# Editing a helical minibinder against TusB

A patch of oily side chains bordered by acids poses a double problem for a binder. It has to cover the nonpolar surface with side chains of matching shape, while offering partners to any polar groups it cuts off from water. The target here, the sulfurtransferase complex subunit TusB from Endozoicomonas, presented such a site to a 70-residue minibinder.

Target sequence: MKTLHTINKTGQPFENCLRSVAEGDTILLIEDGVYGLLVGKRQLETIRSTCKLIAMNQDLKARGIHAPDDCLAINYEQFVEQSLEHDKVISWF

Starting binder: SEEEEAEEAIALIRRIARRAIEKYGDEYAERITRIAEKMIDKVREAERRGDRRIIDLYRIILERLLKELN

A model of the two together, with the target as the first chain:
């Protein structure tokens, strides 16, 4: 069973999500959650061996953020594929 | 209501599928339709379980996609 975690802002929702992820889960950063790549860089590095990290490219571009090597910037087609590949979604906001 | 929100998400999925077929052509129609059907199935399963998470996520992201396809 795989969970797709979405994070739409930094702070407590971001931190709560990182404590809840299980091996094989995916974190998808959307909206202001993409700032987690800047303000939560170390925290994300500690969980990268546990789960996959992706971010909506549109949200990255709107904020001028470049995805680091360990975060895949995804388009809408890839978003659809991810939503279908996971058994459930948890939203952190 | 939850039923209304699920039907709105399904309508959005169908609208996106039609626009994508129009934009990318008939050679993609079968694949686009098959993907849309899988997404609709996922929405209906979530509705049956009272789980709005995927429905809300689809509305947030897919409204943006539809705007780009118009």
């Amino acid at each position: 069973m795989k969970t797709l975690h979405t994070i739409n802002k930094t702070g407590q929702p971001f931190e709560n999500c990182l404590r809840s992820v299980a091996e094989g889960d995916t974190i998808l950063l959307i909206e202001d959650g993409v700032y987690g790549l800047l303000v939560g860089k170390r925290q994300l590095e500690t969980i990268r061996s546990t789960c996959k990290l992706i971010a909506m490219n549109q949200d990255l571009k709107a904020r001028g953020i470049h995805a680091p090597d360990d975060c895949l910037a995804i388009n809408y087609e890839q978003f659809v594929e991810q939503s279908l590949e996971h058994d459930k979604v948890i939203s952190w906001f | 209501s939850e039923e209304e929100e699920a039907e709105e998400a399904i309508a959005l999925i169908r609208r996106i599928a039609r626009r994508a077929i129009e934009k990318y052509g008939d050679e993609y129609a079968e694949r686009i339709t098959r993907i849309a059907e899988k997404m609709i199935d996922k929405v209906r399963e979530a509705e049956r379980r009272g789980d709005r998470r995927i429905i809300d996520l689809y509305r947030i992201i897919l409204e943006r996609l539809l705007k780009e396809l118009n």

All structures and binding effects were predicted by computer, not measured.

In the starting model, the binder's third helix laid L57, Y58, I61 and L65 across a target surface that included Y76, F79 and V89. Its second helix covered target V80 and L84 and reached the acids E77 and E81. Each mutant was made from, and compared with, the best design so far, called the template.

## I61L

Predicted binding dropped sharply with I61L. Binder I61, on the third helix, had nestled against target M56, Y76 and F79, and the mutant could not be placed reliably. Leucine is the same size but branches farther from the backbone, so shape may have mattered in this setting.

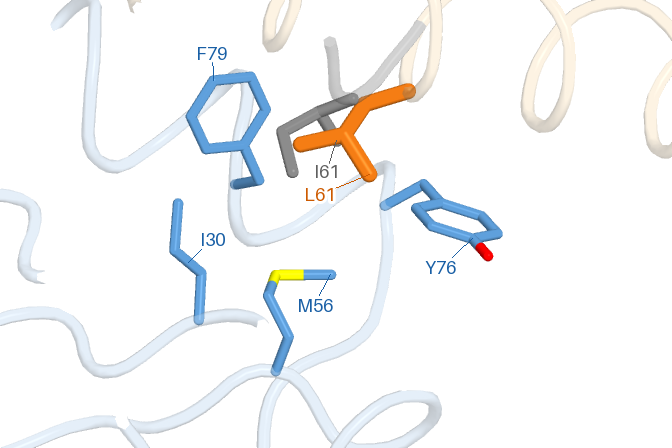
I61L beside target I30, M56, Y76 and F79, with the old side chain gray, the new one orange and target residues blue. Here and below, any dashes link polar atoms that lie close in one sampled model; some don't hold up in repeat predictions, and the text doesn't count them.

## L57I/I60M

For L57I/I60M, the computed call was much worse. Binder position 57 kept target F79 but traded T6 and V89 for I30, while position 60 only grazed target E31 before and after. The binder shifted, and its K42 and Y58 stopped packing against target S83. Either edit could have been responsible.

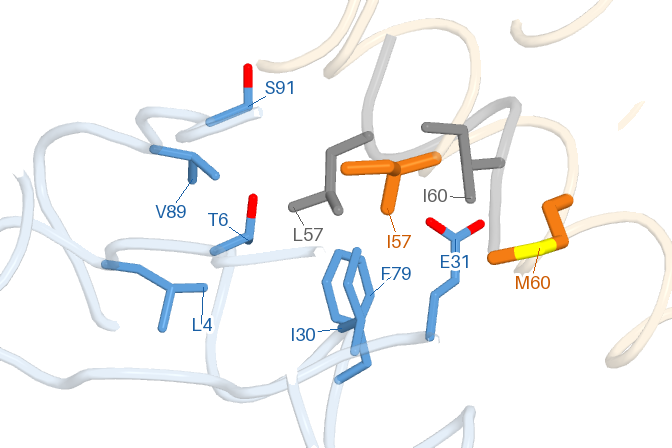
L57I/I60M with target T6, I30, E31, F79 and V89.

## I35L

I35L was predicted to enhance affinity and became the template. On the second helix, isoleucine had hardly reached target V80 and L84, whereas leucine rested against E77 and V80. Moving the branch outward probably improved the fit, although binder M39 lost touch with target L84.

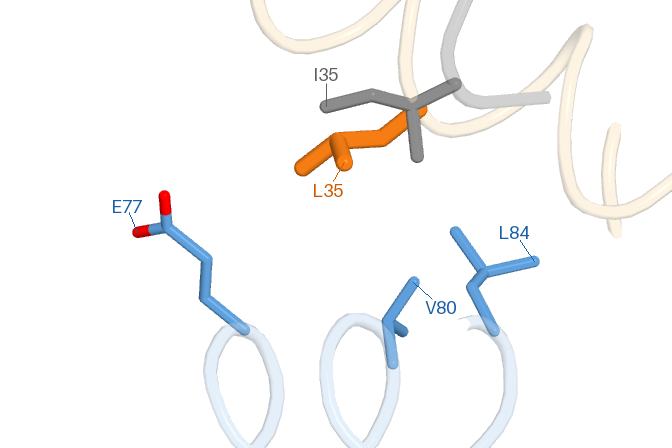
I35L with target E77, V80 and L84.

## R31Y/I61L

Carrying R31Y/I61L, the binder was expected to bind far worse than the template, and its placement was uncertain. Binder R31 had formed salt bridges with target E77 and E81, which neutral tyrosine cannot replace. However, I61L had already been damaging alone, so the tyrosine's share was unclear.

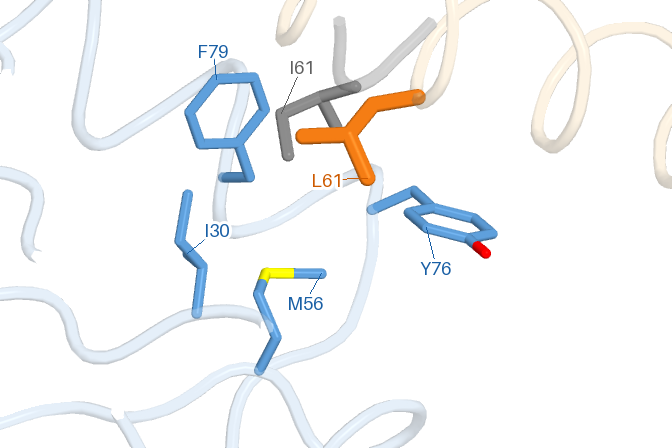
The I61L edit of R31Y/I61L, with target I30, M56, Y76 and F79.

## E68I

The E68I change hurt modelled binding badly. Near the end of the third helix, glutamate had leaned on target Y76 and hydrogen-bonded to it. Isoleucine, whose side chain cannot form that bond, made no lasting contact. The binder moved, gaining hydrogen bonds to the target backbone at D87 and S91 but losing its R31 salt bridges.

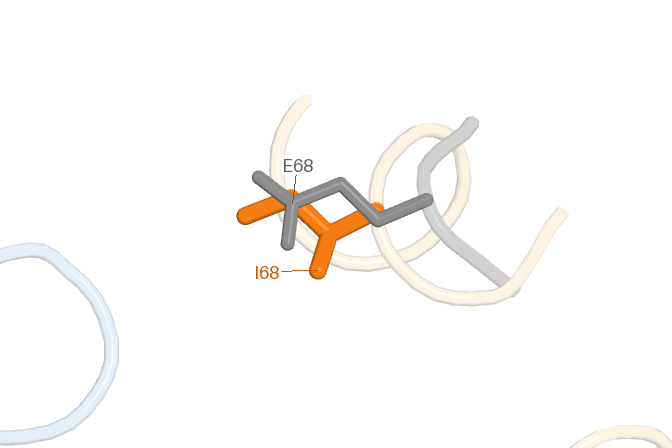
E68I, with the old binder laid onto the new pose and no target residue near enough to draw.

## R31K

Predicted binding stayed about level with R31K, and the template was unchanged. Lysine held the salt bridge to target E77 and gave up the one to E81, suggesting that the latter added little.

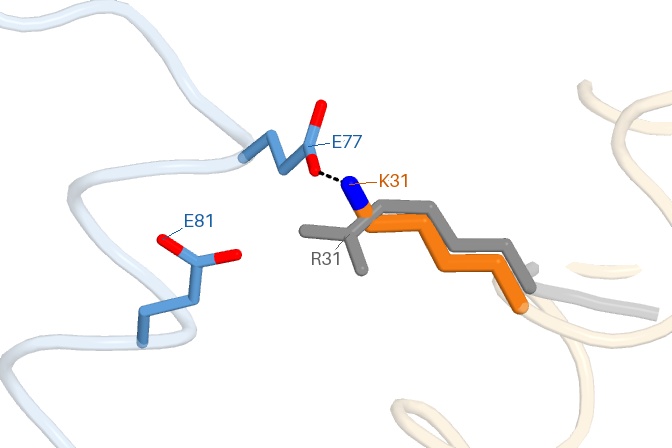
R31K with target E77 and E81.

## L35I/M39Q

The computed verdict on L35I/M39Q was far worse, with no dependable bound arrangement. Both binder positions had touched target V80. One edit undid the earlier gain and the other put a polar amide where methionine had met a nonpolar surface, so both may have contributed.

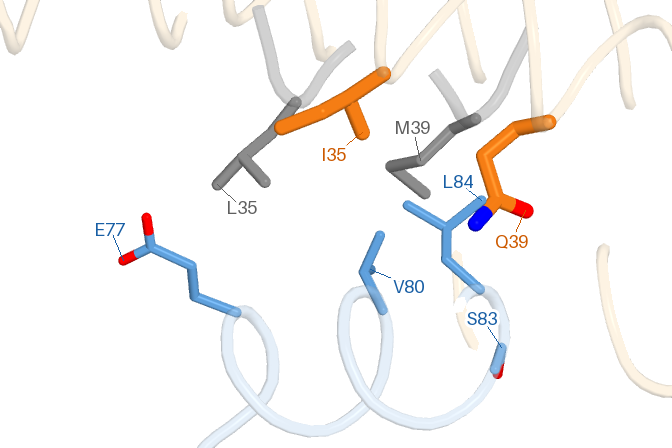
L35I/M39Q with target E77, V80, S83 and L84.

## Y58L/L65K

Y58L/L65K was predicted to lower affinity greatly, and no trustworthy complex emerged. Binder Y58 had pressed on target F79 and S83, hydrogen-bonding to the serine, while binder L65 lay against target Y76. The pair removed a ring and its hydroxyl and added a charge at a nonpolar contact, effects this mutant could not separate.

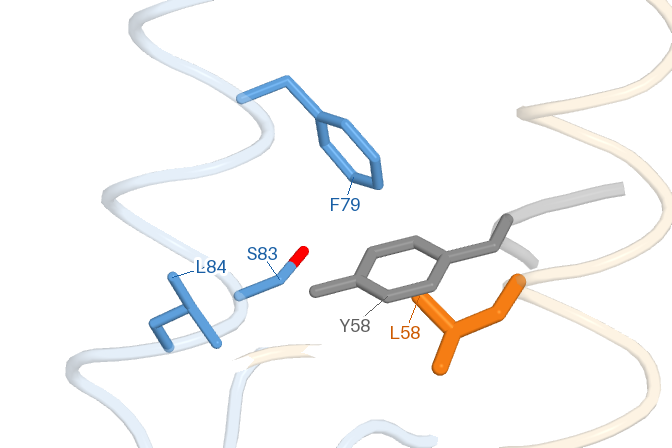
The Y58L edit of Y58L/L65K, with target F79, S83 and L84.

## R31K/L57N

With R31K/L57N, the binder was expected to bind much more weakly and had no clear position on the target. R31K alone had been tolerated, which pointed to L57N. Binder L57 had sat among target T6, F79 and V89, where a polar asparagine would probably shed water with little in return.

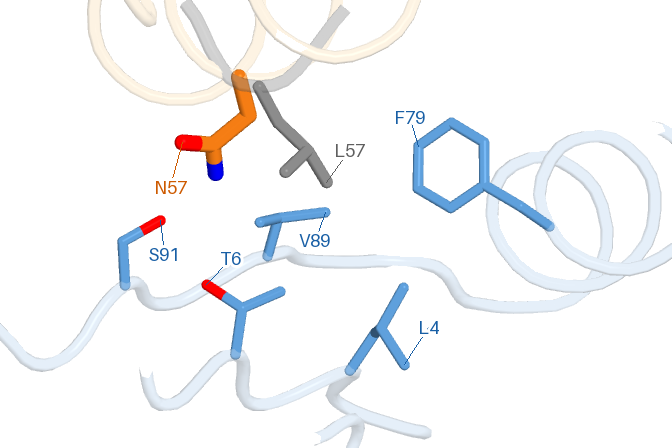
L57N, with the mutant laid onto the earlier design's pose, beside target T6, F79 and V89.

## E68D

The E68D change was roughly neutral for predicted binding and was not kept. Aspartate hydrogen-bonded to target Y76 and Q58, although it no longer packed against the tyrosine. Set beside E68I, this suggested that polar bonding mattered more here than length.

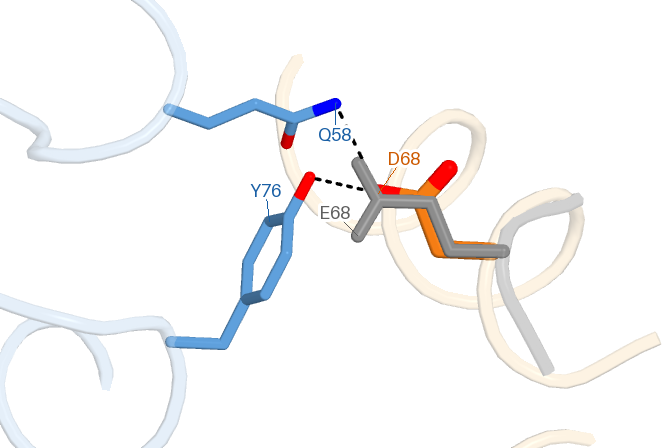
E68D with target Q58 and Y76.

## E68P

Modelled binding fell steeply with E68P, leaving no credible pose. Proline cannot reproduce glutamate's hydrogen bond to target Y76, and it may also have distorted the end of the binder's helix.

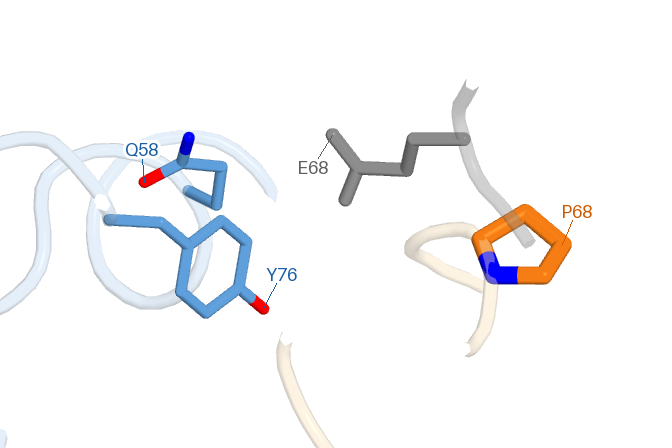
E68P with target Q58 and Y76.

## L35M/Y58K

For L35M/Y58K, the prediction came out far worse, and the binder's placement was unresolved. Binder L35 had contacted target E77 and V80, and binder Y58 had met target F79 and S83. Replacing a ring with a flexible, charged chain was the more drastic chemistry, but neither edit was isolated.

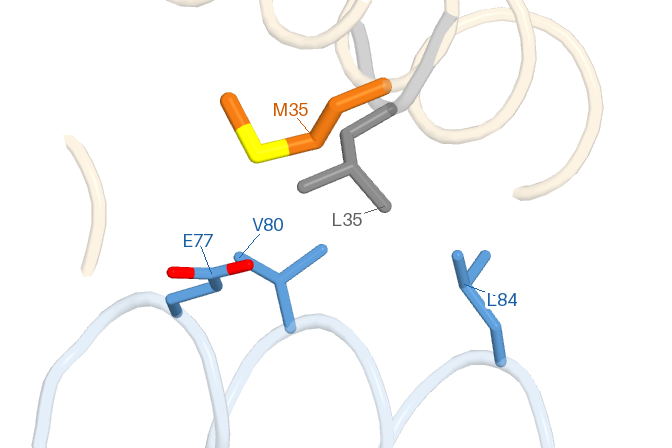
L35M, with the mutant laid onto the earlier design's pose, beside target E77, V80 and L84.

## L57F

L57F was computed to be strongly affinity-lowering, with no reliable complex. Phenylalanine is nonpolar like leucine, but its rigid ring may not have fitted among target T6, F79 and V89. Oiliness alone was apparently not enough.

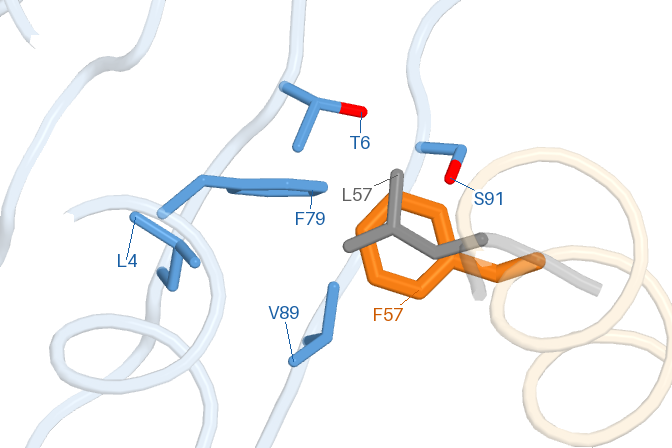
L57F with target L4, T6, F79, V89 and S91.

## Y58L

Carrying only Y58L, the binder was predicted to bind far worse and could not be positioned with confidence. Losing this tyrosine was therefore damaging even without L65K. Its broad ring against target F79, its hydrogen bond to S83, or both probably mattered.

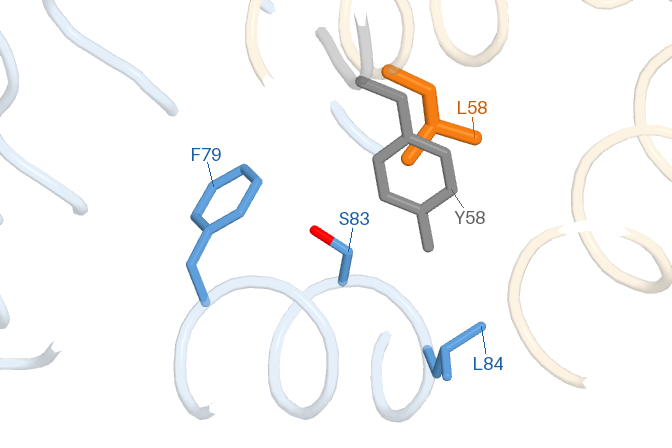
Y58L with target F79, S83 and L84.

## R53E/I61L

The R53E/I61L change helped predicted binding, and both edits joined I35L in the template. Early in the third helix, binder E53 kept arginine's contact with target V89 and added hydrogen bonds to the backbone and side chain of S91. Glutamate can accept such bonds, whereas arginine's side chain is a donor.

Binder L61 kept target F79 but let go of I30 and Y76. Elsewhere, binder M39 regained target L84, binder L35 left target V80, and binder E68 lost its hydrogen bond to target Y76. Given the earlier I61L results, the bonds to S91 may have supported an arrangement that accommodated leucine, but R53E was never tested alone.

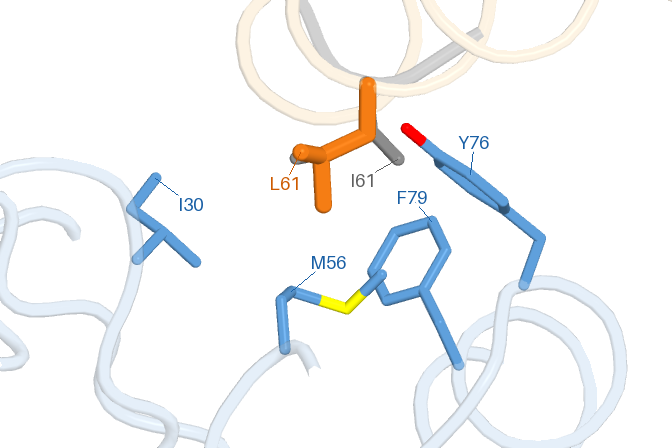
The I61L edit of R53E/I61L, with target I30, M56, Y76 and F79.

## Y28R

Expected binding dropped a long way with Y28R. Neither side chain at this second-helix position touched the target consistently, so direct contacts did not explain the result. Binder E53 lost its hold on target V89 and S91 and met F93 instead, hinting at an indirect effect.

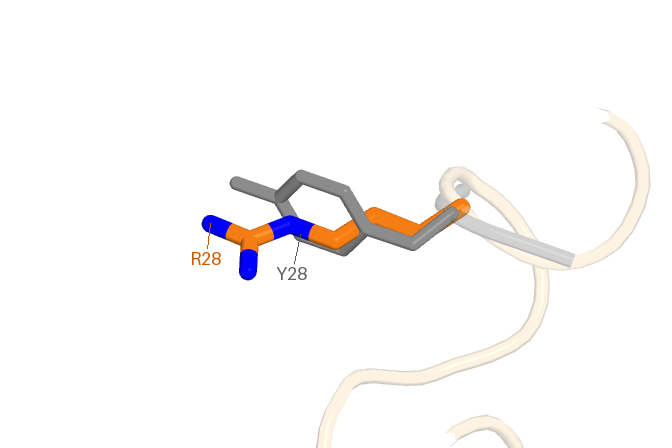
Y28R, with the old binder laid onto the new pose and no target residue near enough to draw.

## I60F

The computed call on I60F was little difference, so the template stood. Isoleucine had only brushed target E31, while phenylalanine lay against I30 and E31, and binder R64 gained a salt bridge to E31. Losses elsewhere may have offset this, including binder E53's bond to the side chain of target S91.

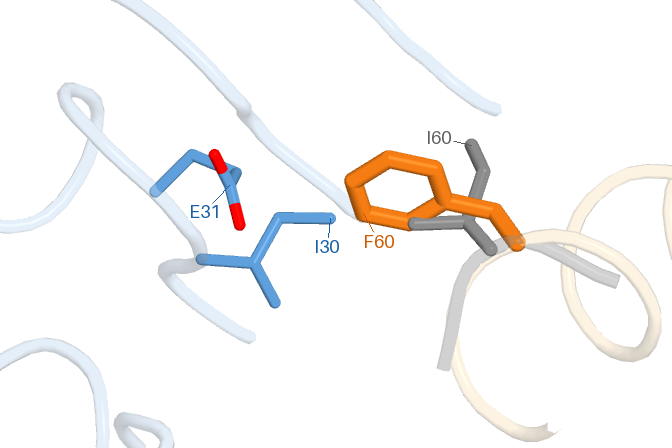
I60F with target I30 and E31.

## R31K on the I35L/R53E/I61L template

R31K was again predicted to preserve affinity and was not adopted. Lysine paired with target E77 but not E81. Binder R64 and E68 also lost hydrogen bonds to target Q58, at no evident cost.

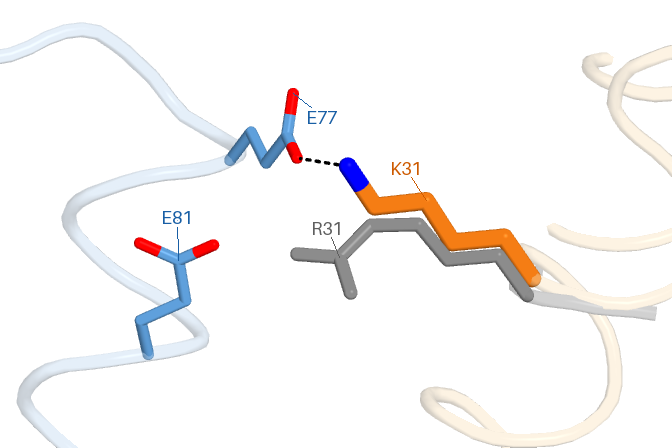
R31K with target E77 and E81.

## R31K/R64K

Carrying R31K/R64K, the binder was modelled as binding worse than the template. Binder K31 behaved as before, which implicated R64K. On the third helix, arginine had combined a salt bridge to target D59 with hydrogen bonds to Q58 and Y76. Lysine paired with target D59 and E31 but lacked those hydrogen bonds, suggesting that arginine's broad head group offered more than charge.

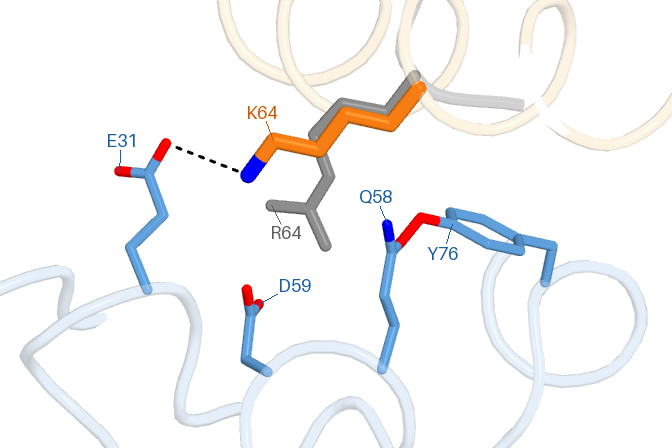
The R64K edit of R31K/R64K, with target E31, Q58, D59 and Y76.

## The final design: I35L/R53E/I61L

The best design carried I35L/R53E/I61L. It was predicted to bind far better than the starting binder, and its interface was modelled with confidence.

Final binder: SEEEEAEEAIALIRRIARRAIEKYGDEYAERITRLAEKMIDKVREAERRGDREIIDLYRILLERLLKELN

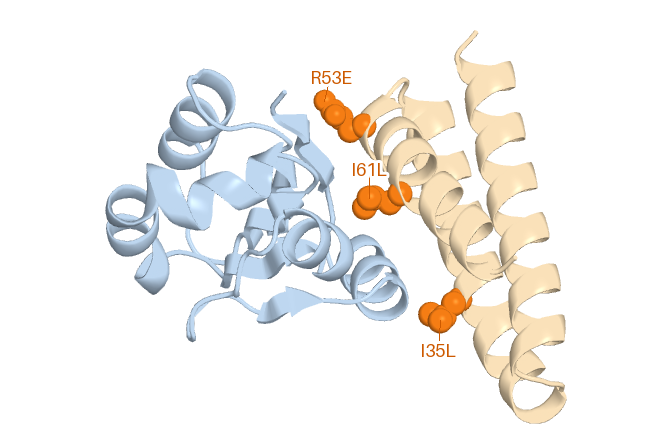
The whole final complex, with the target pale blue, the binder pale orange and the I35L/R53E/I61L side chains as orange spheres.

## What this target wants from a binder

The predictions favored closely fitted side chains around target F79: leucine at binder position 57, and a tyrosine at 58 that also hydrogen-bonded to target S83. Binder position 61 depended on context, with leucine favored only alongside R53E. Around this center, binder M39 covered target V80 and L84, and binder L65 covered target Y76, though neither was edited alone. Leucine was preferred to isoleucine at binder position 35, even though its new contacts did not persist in the final model.

At the edges, the models favored polar partners. These were glutamate at binder position 53 facing target S91 (in combination with L61), arginine at 64 facing target Q58, D59 and Y76, arginine or lysine at 31 facing target E77, and either acid at 68 near target Q58 and Y76.

On the binder, the predictions argued against a polar or aromatic residue at 57, losing the tyrosine at 58, isoleucine or proline at 68, and arginine at 28, although that position made no steady contact. They also favored retesting edits in combination, since I61L was harmful alone yet belonged to the best design.